Side-chain replacements in a nanobody against Killer protein

The target is Killer protein from Enterobacteriaceae: MIMNFRHKGLRDLFLLGKTSGVIPTQVKRLRHRLAVIDAACCLADIDMPGYRLHPLSGDRDGIWAISVSGNWRITFEFVNGDAYILDYEDYH

The starting nanobody, numbered sequentially along the chain, is: QVQLVESGGGLVQAGGSLRLSCAASGFTSSIKTMAWFRRAPGKEREFVAAILVKSDYTFYTDSVKGRFTISRDHAKNTVSLQMNSLRPEDTAVYYCAALNTLPVLPENVDYWGQGTRVTVSA

Computed backbone of the complex, before any changes:
């Protein structure tokens, strides 16, 4: 279950259905990925084709990422079926 | 099955406070979100505040942020809305709502209360 967010646009999309805080062409993909993360009981449930689920390293150890489109990612912490600190990032 | 009963509405002067309560009976594990909506005269229902049942994460519409606080009593299955620094534009019928899904939109509400009237006089 998703417990909280860092990214306001992602939060507003998930909680309120507002699209103004995210890239319009990514809305459908974001909604689907958020639904998968929210329903997940373990990390394996998030390991969907095309998501490229992977851990981050270094200063970001303990954070997981999935791809949205191009270099854009959803990042989160995942503990006992719950997801925390969801963020929406462009990797360069 | 699920029944929501609001209380605590009334007449208050601008700058005053009210605390609304929502008693939930028949509460099921499928309910993910409790929320407050309001309907001002001549307007549609609008979102006010919500709390996620599992995490107690709270969120608010911008116009009430910092003035209203939603909270839950897990033991009593009650949801409260503490309304401080009330303004005449807060005048509305306030509805308790329960949702099995997200987002928190009127069309996604699974259970509505009957509403409690709040009037804020200048």
């Amino acid at each position: 279950m998703i417990m909280n967010f860092r990214h306001k646009g992602l939060r507003d999309l998930f909680l309120l259905g507002k699209t103004s805080g995210v890239i319009p062409t990514q809305v459908k993909r974001l909604r689907h990925r958020l639904a998968v993360i929210d329903a997940a009981c373990c990390l394996a449930d998030i390991d969907m084709p095309g998501y490229r689920l992977h851990p981050l390293s270094g200063d970001r150890d303990g954070i997981w990422a999935i791809s949205v489109s191009g270099n854009w990612r959803i990042t989160f912490e995942f503990v006992n079926g719950d997801a925390y600190i969801l963020d929406y990032e462009d990797y360069h | 099955q699920v029944q929501l009963v609001e209380s605590g509405g009334g007449l208050v002067q601008a700058g005053g406070s009210l605390r609304l309560s929502c008693a939930a009976s028949g509460f099921t594990s499928s309910i993910k979100t409790m929320a407050w909506f309001r309907r001002a005269p001549g307007k549609e229902r609008e979102f006010v505040a919500a709390i996620l049942v599992k995490s107690d994460y709270t969120f608010y519409t911008d116009s009430v942020k910092g003035r209203f606080t939603i909270s839950r009593d897990h033991a009593k299955n009650t949801v409260s809305l503490q309304m401080n620094s009330l303004r005449p534009e807060d005048t509305a019928v306030y509805y308790c709502a329960a949702l099995n899904t997200l987002p928190v939109l009127p069309e996604n509400v699974d259970y509505w209360g009957q509403g409690t009237r709040v009037t804020v006089s200048a």

Nothing here is measured; all structures and outcomes are computed predictions.

The first variant carries F to L at position 59, in CDR2, and is predicted to associate with the target about as readily as the starting design. The binder's F59 rests against target L15 and L16, and leucine reaches the same pair. This greasy patch of helix apparently accepts an aliphatic partner as well as a ring. The starting design remains the current lead.

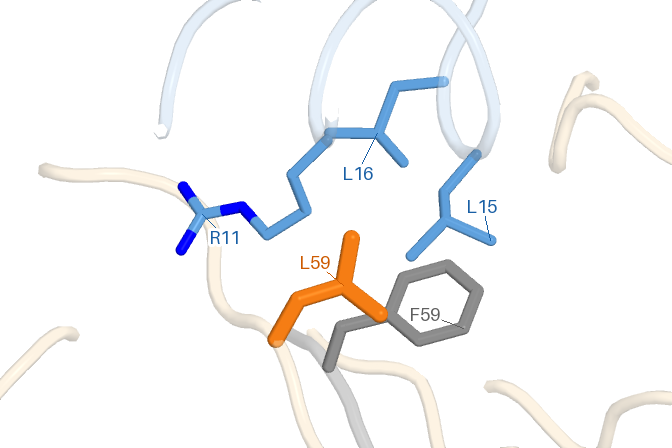
F to L at binder position 59 beside target R11, L15 and L16, with the old side chain gray, the new one orange and target residues blue. Each close-up shows one of several predicted models, with close polar atoms joined by dashes; the text follows the consensus of the predictions, so the two can differ.

Per the model, K to Y at position 32, in CDR1, probably leaves recognition of the target intact. Lysine forms a salt bridge with target D38, whereas tyrosine hydrogen-bonds to D38 and lies against both it and target M1. Elsewhere, binder L52 and Y57 lose touch with target L15, and Y57 also leaves target R11. The gains and losses may cancel, and the replacement is not kept.

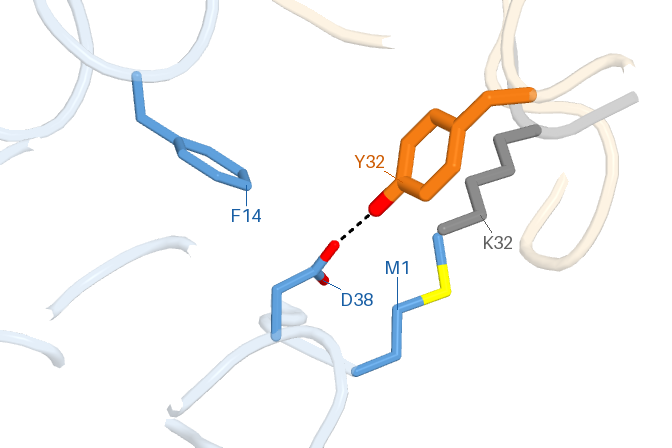
K to Y at binder position 32, with target M1, F14 and D38.

Introduced together, T to P at position 58 and L to T at position 102 improve the predicted affinity. Position 58, in CDR2, has no lasting target contact before or after. In CDR3, L102 touches target F14 and L15, while the smaller threonine keeps only F14. Binder P103 shifts from target L16 and G17 to F14, binder L52 leaves target L15, and binder S55 gains a hydrogen bond to the backbone of target M3. Proline might help by restraining CDR2, but neither replacement can be credited alone. Both enter the current lead.

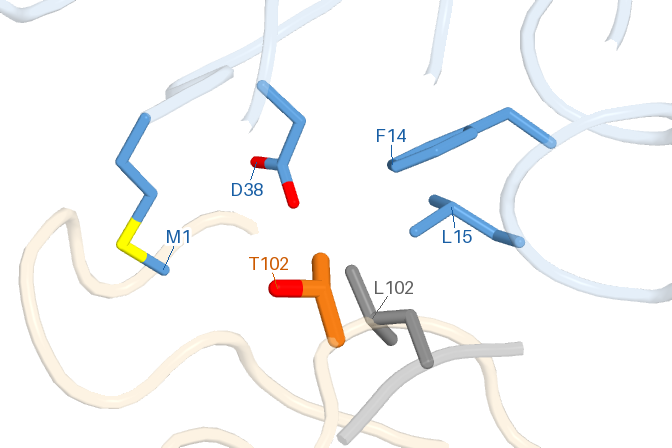
L to T at binder position 102, with the earlier binder overlaid on the new pose near target M1, F14, L15 and D38.

When S to R at position 55, in CDR2, is modeled, the complex is strongly destabilized. Serine sits against target M3 and hydrogen-bonds to its backbone. With arginine, no reliable binding arrangement emerges, so there are no new contacts to inspect. A long, charged side chain plausibly cannot fit so near the target's main chain. Serine stays.

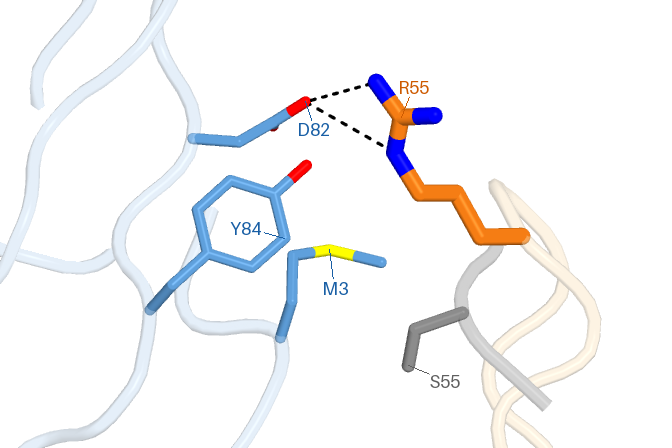
S to R at binder position 55, with target M3, D82 and Y84.

Set against the current lead, the variant with Y to Q at position 57 is predicted to bind far more weakly. This CDR2 tyrosine spreads across target N4, F5 and R11, and the glutamine variant cannot be placed with any certainty. Glutamine offers polar groups but lacks the broad ring that probably matters here, so it is dropped.

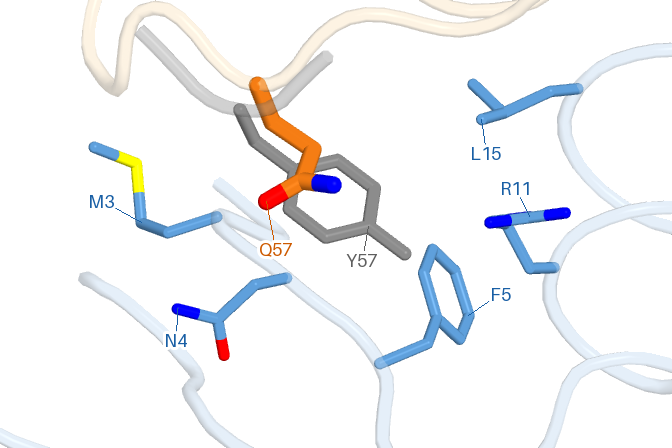
Y to Q at binder position 57, with target M3, N4, F5, R11 and L15.

With K to N at position 54, also in CDR2, the binder is expected to associate much less readily than the current lead. Lysine runs along target M1 and M3 and pairs its charge with target D82. Asparagine is short and neutral, so it presumably gives up both the reach and the salt bridge, although its complex is too uncertain to show this. Lysine is retained.

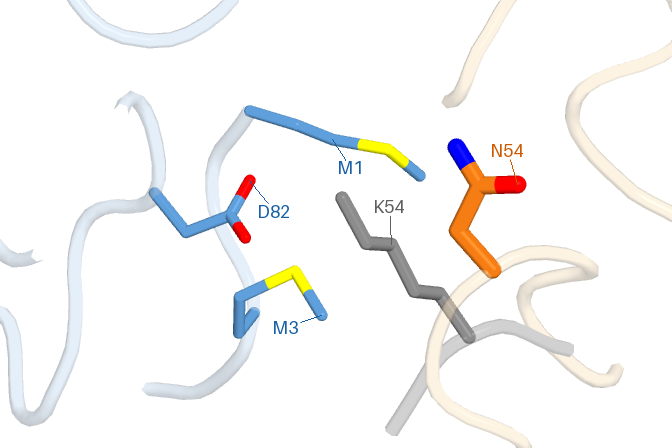
K to N at binder position 54, with target M1, M3 and D82.

According to the model, T to H at position 102 probably enhances recognition. Threonine touches only target F14, while histidine covers F14 and L15. Next door, binder P103 moves off F14 and returns to target L16 and G17. The flat imidazole ring seems to span this hydrophobic surface better than a short, branched side chain does. H102 joins P58 in the current lead.

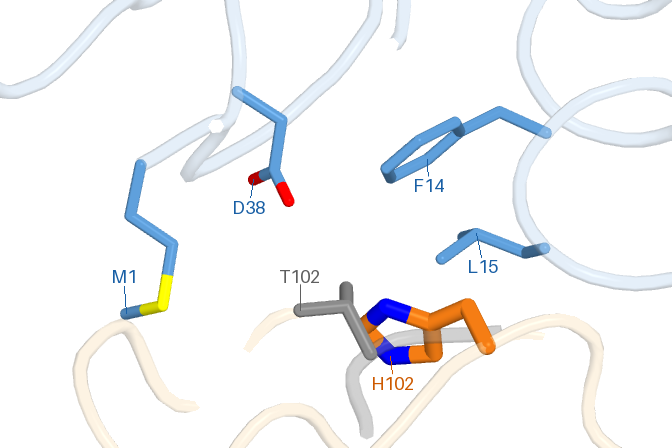
T to H at binder position 102, with target M1, F14, L15 and D38.

Placed in the binder, S to V at position 55 severely compromises the predicted affinity. Serine's hydrogen bond to the backbone of target M3 is present in the current lead, but the valine variant finds no dependable fit. Valine is only modestly larger, which suggests that the missing hydroxyl or the added branching is enough to upset this site. It is discarded.

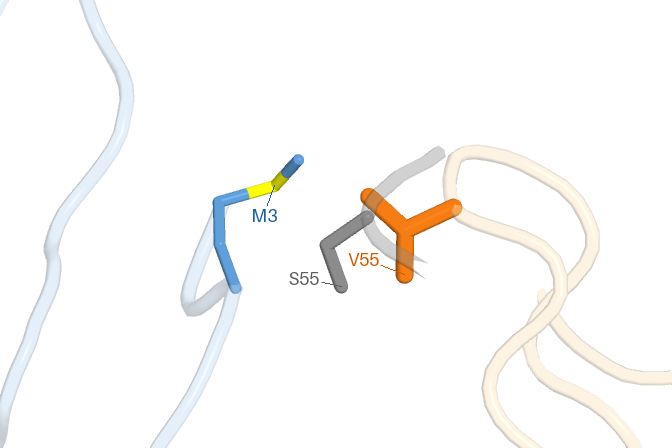
S to V at binder position 55, with target M3.

Modeling K to Y at position 54 together with S to Y at position 55 gives a greatly destabilized complex. The original pair holds target M1, M3 and D82, while the double variant has no well-defined placement. Tyrosine cannot supply lysine's charge and probably crowds serine's space. Both positions have already proved sensitive alone, so either replacement could be responsible, and neither is kept.

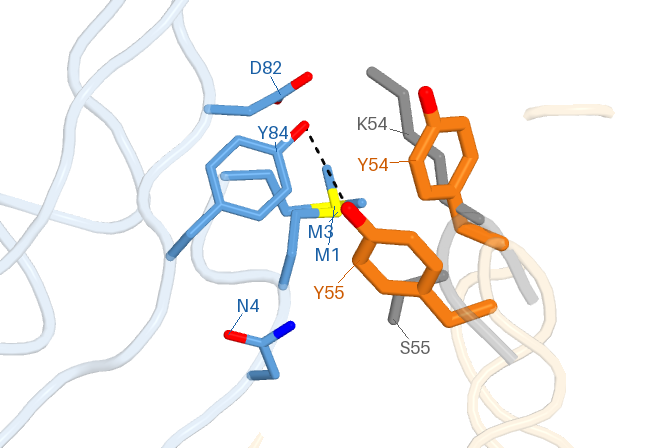
K to Y at binder position 54 and S to Y at 55, with target M1, M3, N4, D82 and Y84.

The next variant has S to F at position 55, and versus the current lead its computed binding is far weaker. No trustworthy arrangement replaces serine's close approach to target M3. Phenylalanine often pairs well with methionine, but small size and a hydrogen bond to the backbone appear to count for more here. The current lead is unchanged.

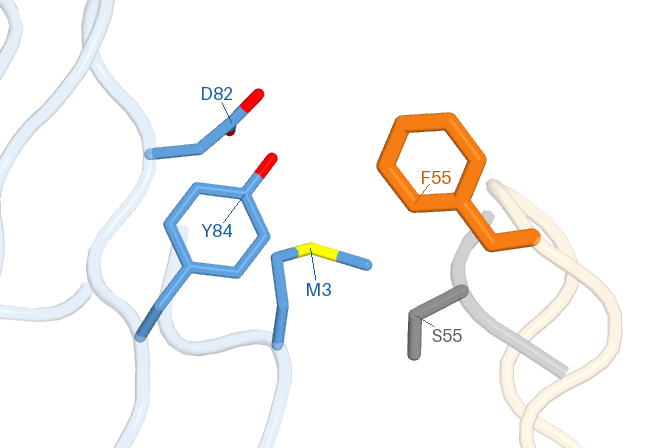
S to F at binder position 55, with target M3, D82 and Y84.

A variant combining Y to L at position 57 with V to F at position 104 is predicted to associate much less readily. In the current lead, Y57 covers target N4, F5, R11 and L15, and V104 in CDR3 makes a main-chain hydrogen bond with the backbone of target L15. The variant's own contacts are unresolved. Losing the tyrosine ring would fit the glutamine result, but extra bulk at 104 could also disturb the backbone pairing. Both replacements are dropped.

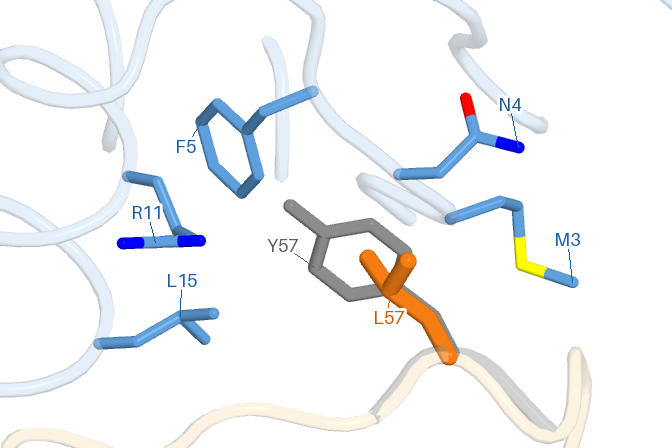
Y to L at binder position 57, with the variant overlaid on the earlier pose near target M3, N4, F5, R11 and L15.

Per the model, F to Y at position 59 probably impairs recognition severely. The ring still meets target L15 and L16, and now also reaches target R11 and D12, hydrogen-bonding to D12. Binder Y57 gains a hydrogen bond to R11 as well. These contacts do not explain the loss. One possibility is that stripping water from the polar groups costs more than the new bonds repay. Phenylalanine stays.

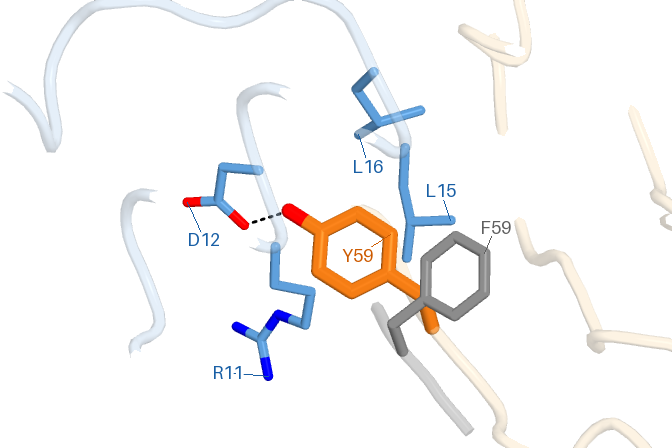
F to Y at binder position 59, with target R11, D12, L15 and L16.

Introduced as a pair in CDR3, T to I at position 101 and H to L at position 102 sharply lower the expected affinity. Neither residue at 101 engages the target consistently. Leucine at 102 touches target F14 and L15 just as histidine does, and binder L52 regains target L15, so the contacts offer no clear cause. Altered loop shape or loss of the imidazole may contribute, but the two replacements cannot be separated. Neither is carried forward.

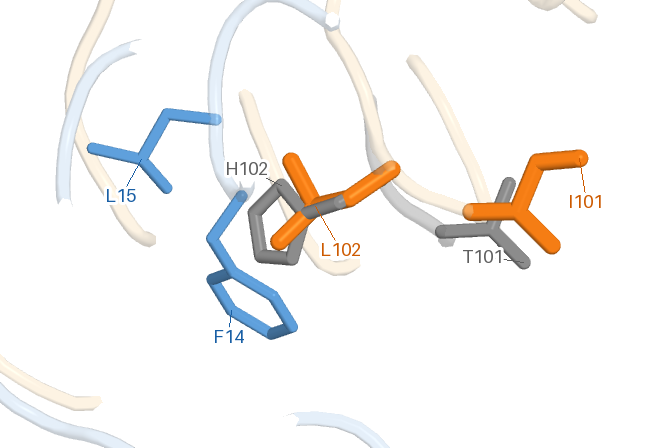
T to I at binder position 101 and H to L at 102, with target F14 and L15.

When Y to W at position 57 and F to W at position 59 are modeled together, the complex is heavily destabilized. The existing rings share target L15, with Y57 extending to target N4, F5 and R11 and F59 to target L16. The variant settles into no convincing orientation. Two neighboring indoles may be too bulky, though either alone might do the damage, and the pair is set aside.

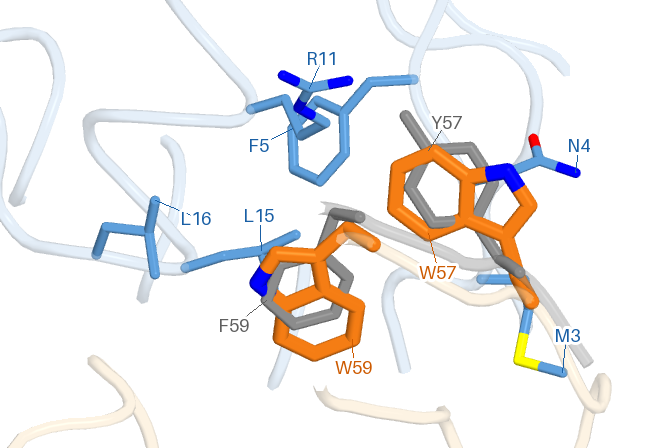
Y to W at binder position 57 and F to W at 59, with target M3, N4, F5, R11, L15 and L16.

Compared with the current lead, the variant with K to R at position 32 is predicted to bind more tightly. By this stage lysine touches only target M1, having lost its initial salt bridge to target D38. Arginine keeps M1 and restores that bridge, probably because its longer side chain and broad charged tip can serve both. Tyrosine reached both residues in the starting background without a gain, hinting that charge matters. R32 enters the current lead.

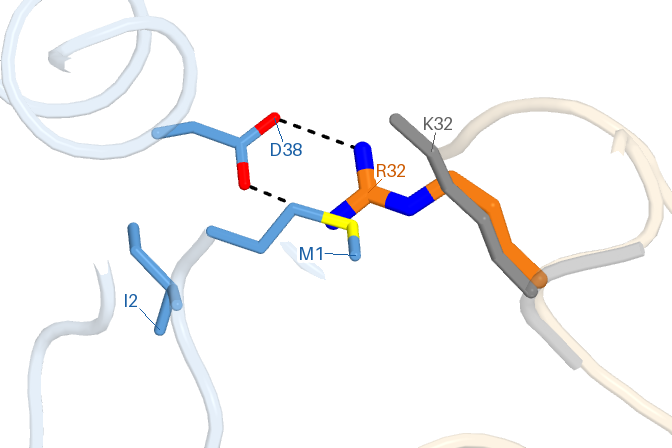
K to R at binder position 32, with target M1, I2 and D38.

With S to F at position 55, now alongside R32, the binder is expected to associate far less readily than the current lead. Serine still bonds to the backbone of target M3, and phenylalanine again leaves the complex undefined. The restored salt bridge elsewhere apparently cannot compensate, so serine remains.

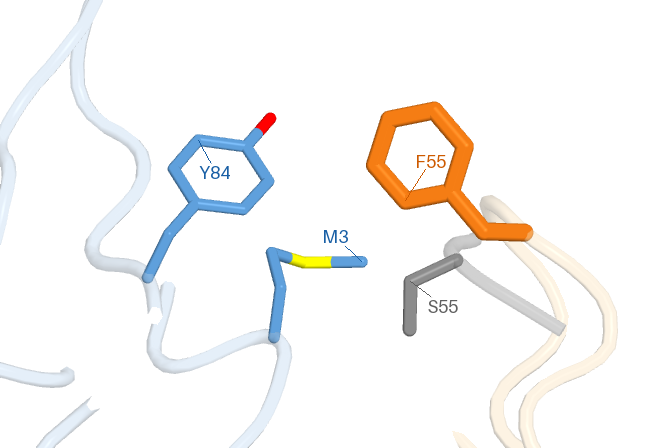
S to F at binder position 55, with target M3 and Y84.

The best design overall carries K to R at position 32, T to P at position 58 and L to H at position 102. It is predicted to bind far better than the starting nanobody, through a confidently modeled interface.

Its sequence is: QVQLVESGGGLVQAGGSLRLSCAASGFTSSIRTMAWFRRAPGKEREFVAAILVKSDYPFYTDSVKGRFTISRDHAKNTVSLQMNSLRPEDTAVYYCAALNTHPVLPENVDYWGQGTRVTVSA

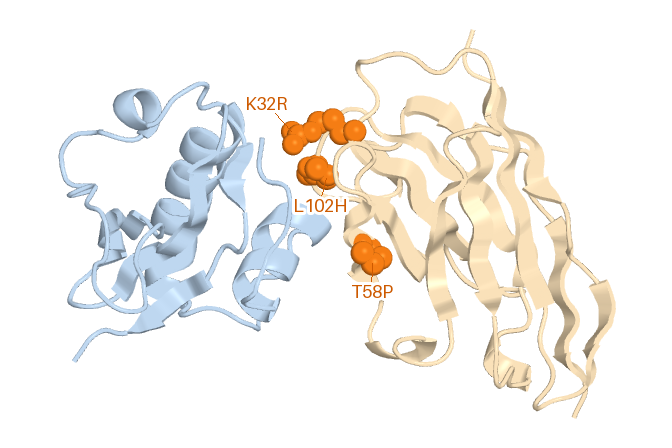
The final complex, with the target pale blue, the binder pale orange and side chains that differ from the start as orange spheres.

The predictions favor a binder that grips the target's N-terminal residues while covering the hydrophobic patch at target F14, L15 and L16. At the N-terminus, they favor long, positive side chains: binder R32 and K54 both lie against target M1 and pair with target D38 and D82, respectively. Position 55 does best as a small serine bonded to the backbone of target M3, and position 57 as a tyrosine spanning target N4, F5, R11 and L15.

Over the patch, the favored residues are histidine at binder position 102 and phenylalanine at 59, where leucine is also tolerated in the starting background. Binder F47 and P103 add cover at target L16, V104 pairs with the backbone of target L15, and binder D62 forms a salt bridge with target K8, though none of these is tested alone. The separate value of binder P58 is also unknown. The predictions argue against larger or hydroxyl-free residues at 55, removing the charge at 54 or the ring at 57, adding a hydroxyl at 59, and placing tryptophans at both 57 and 59.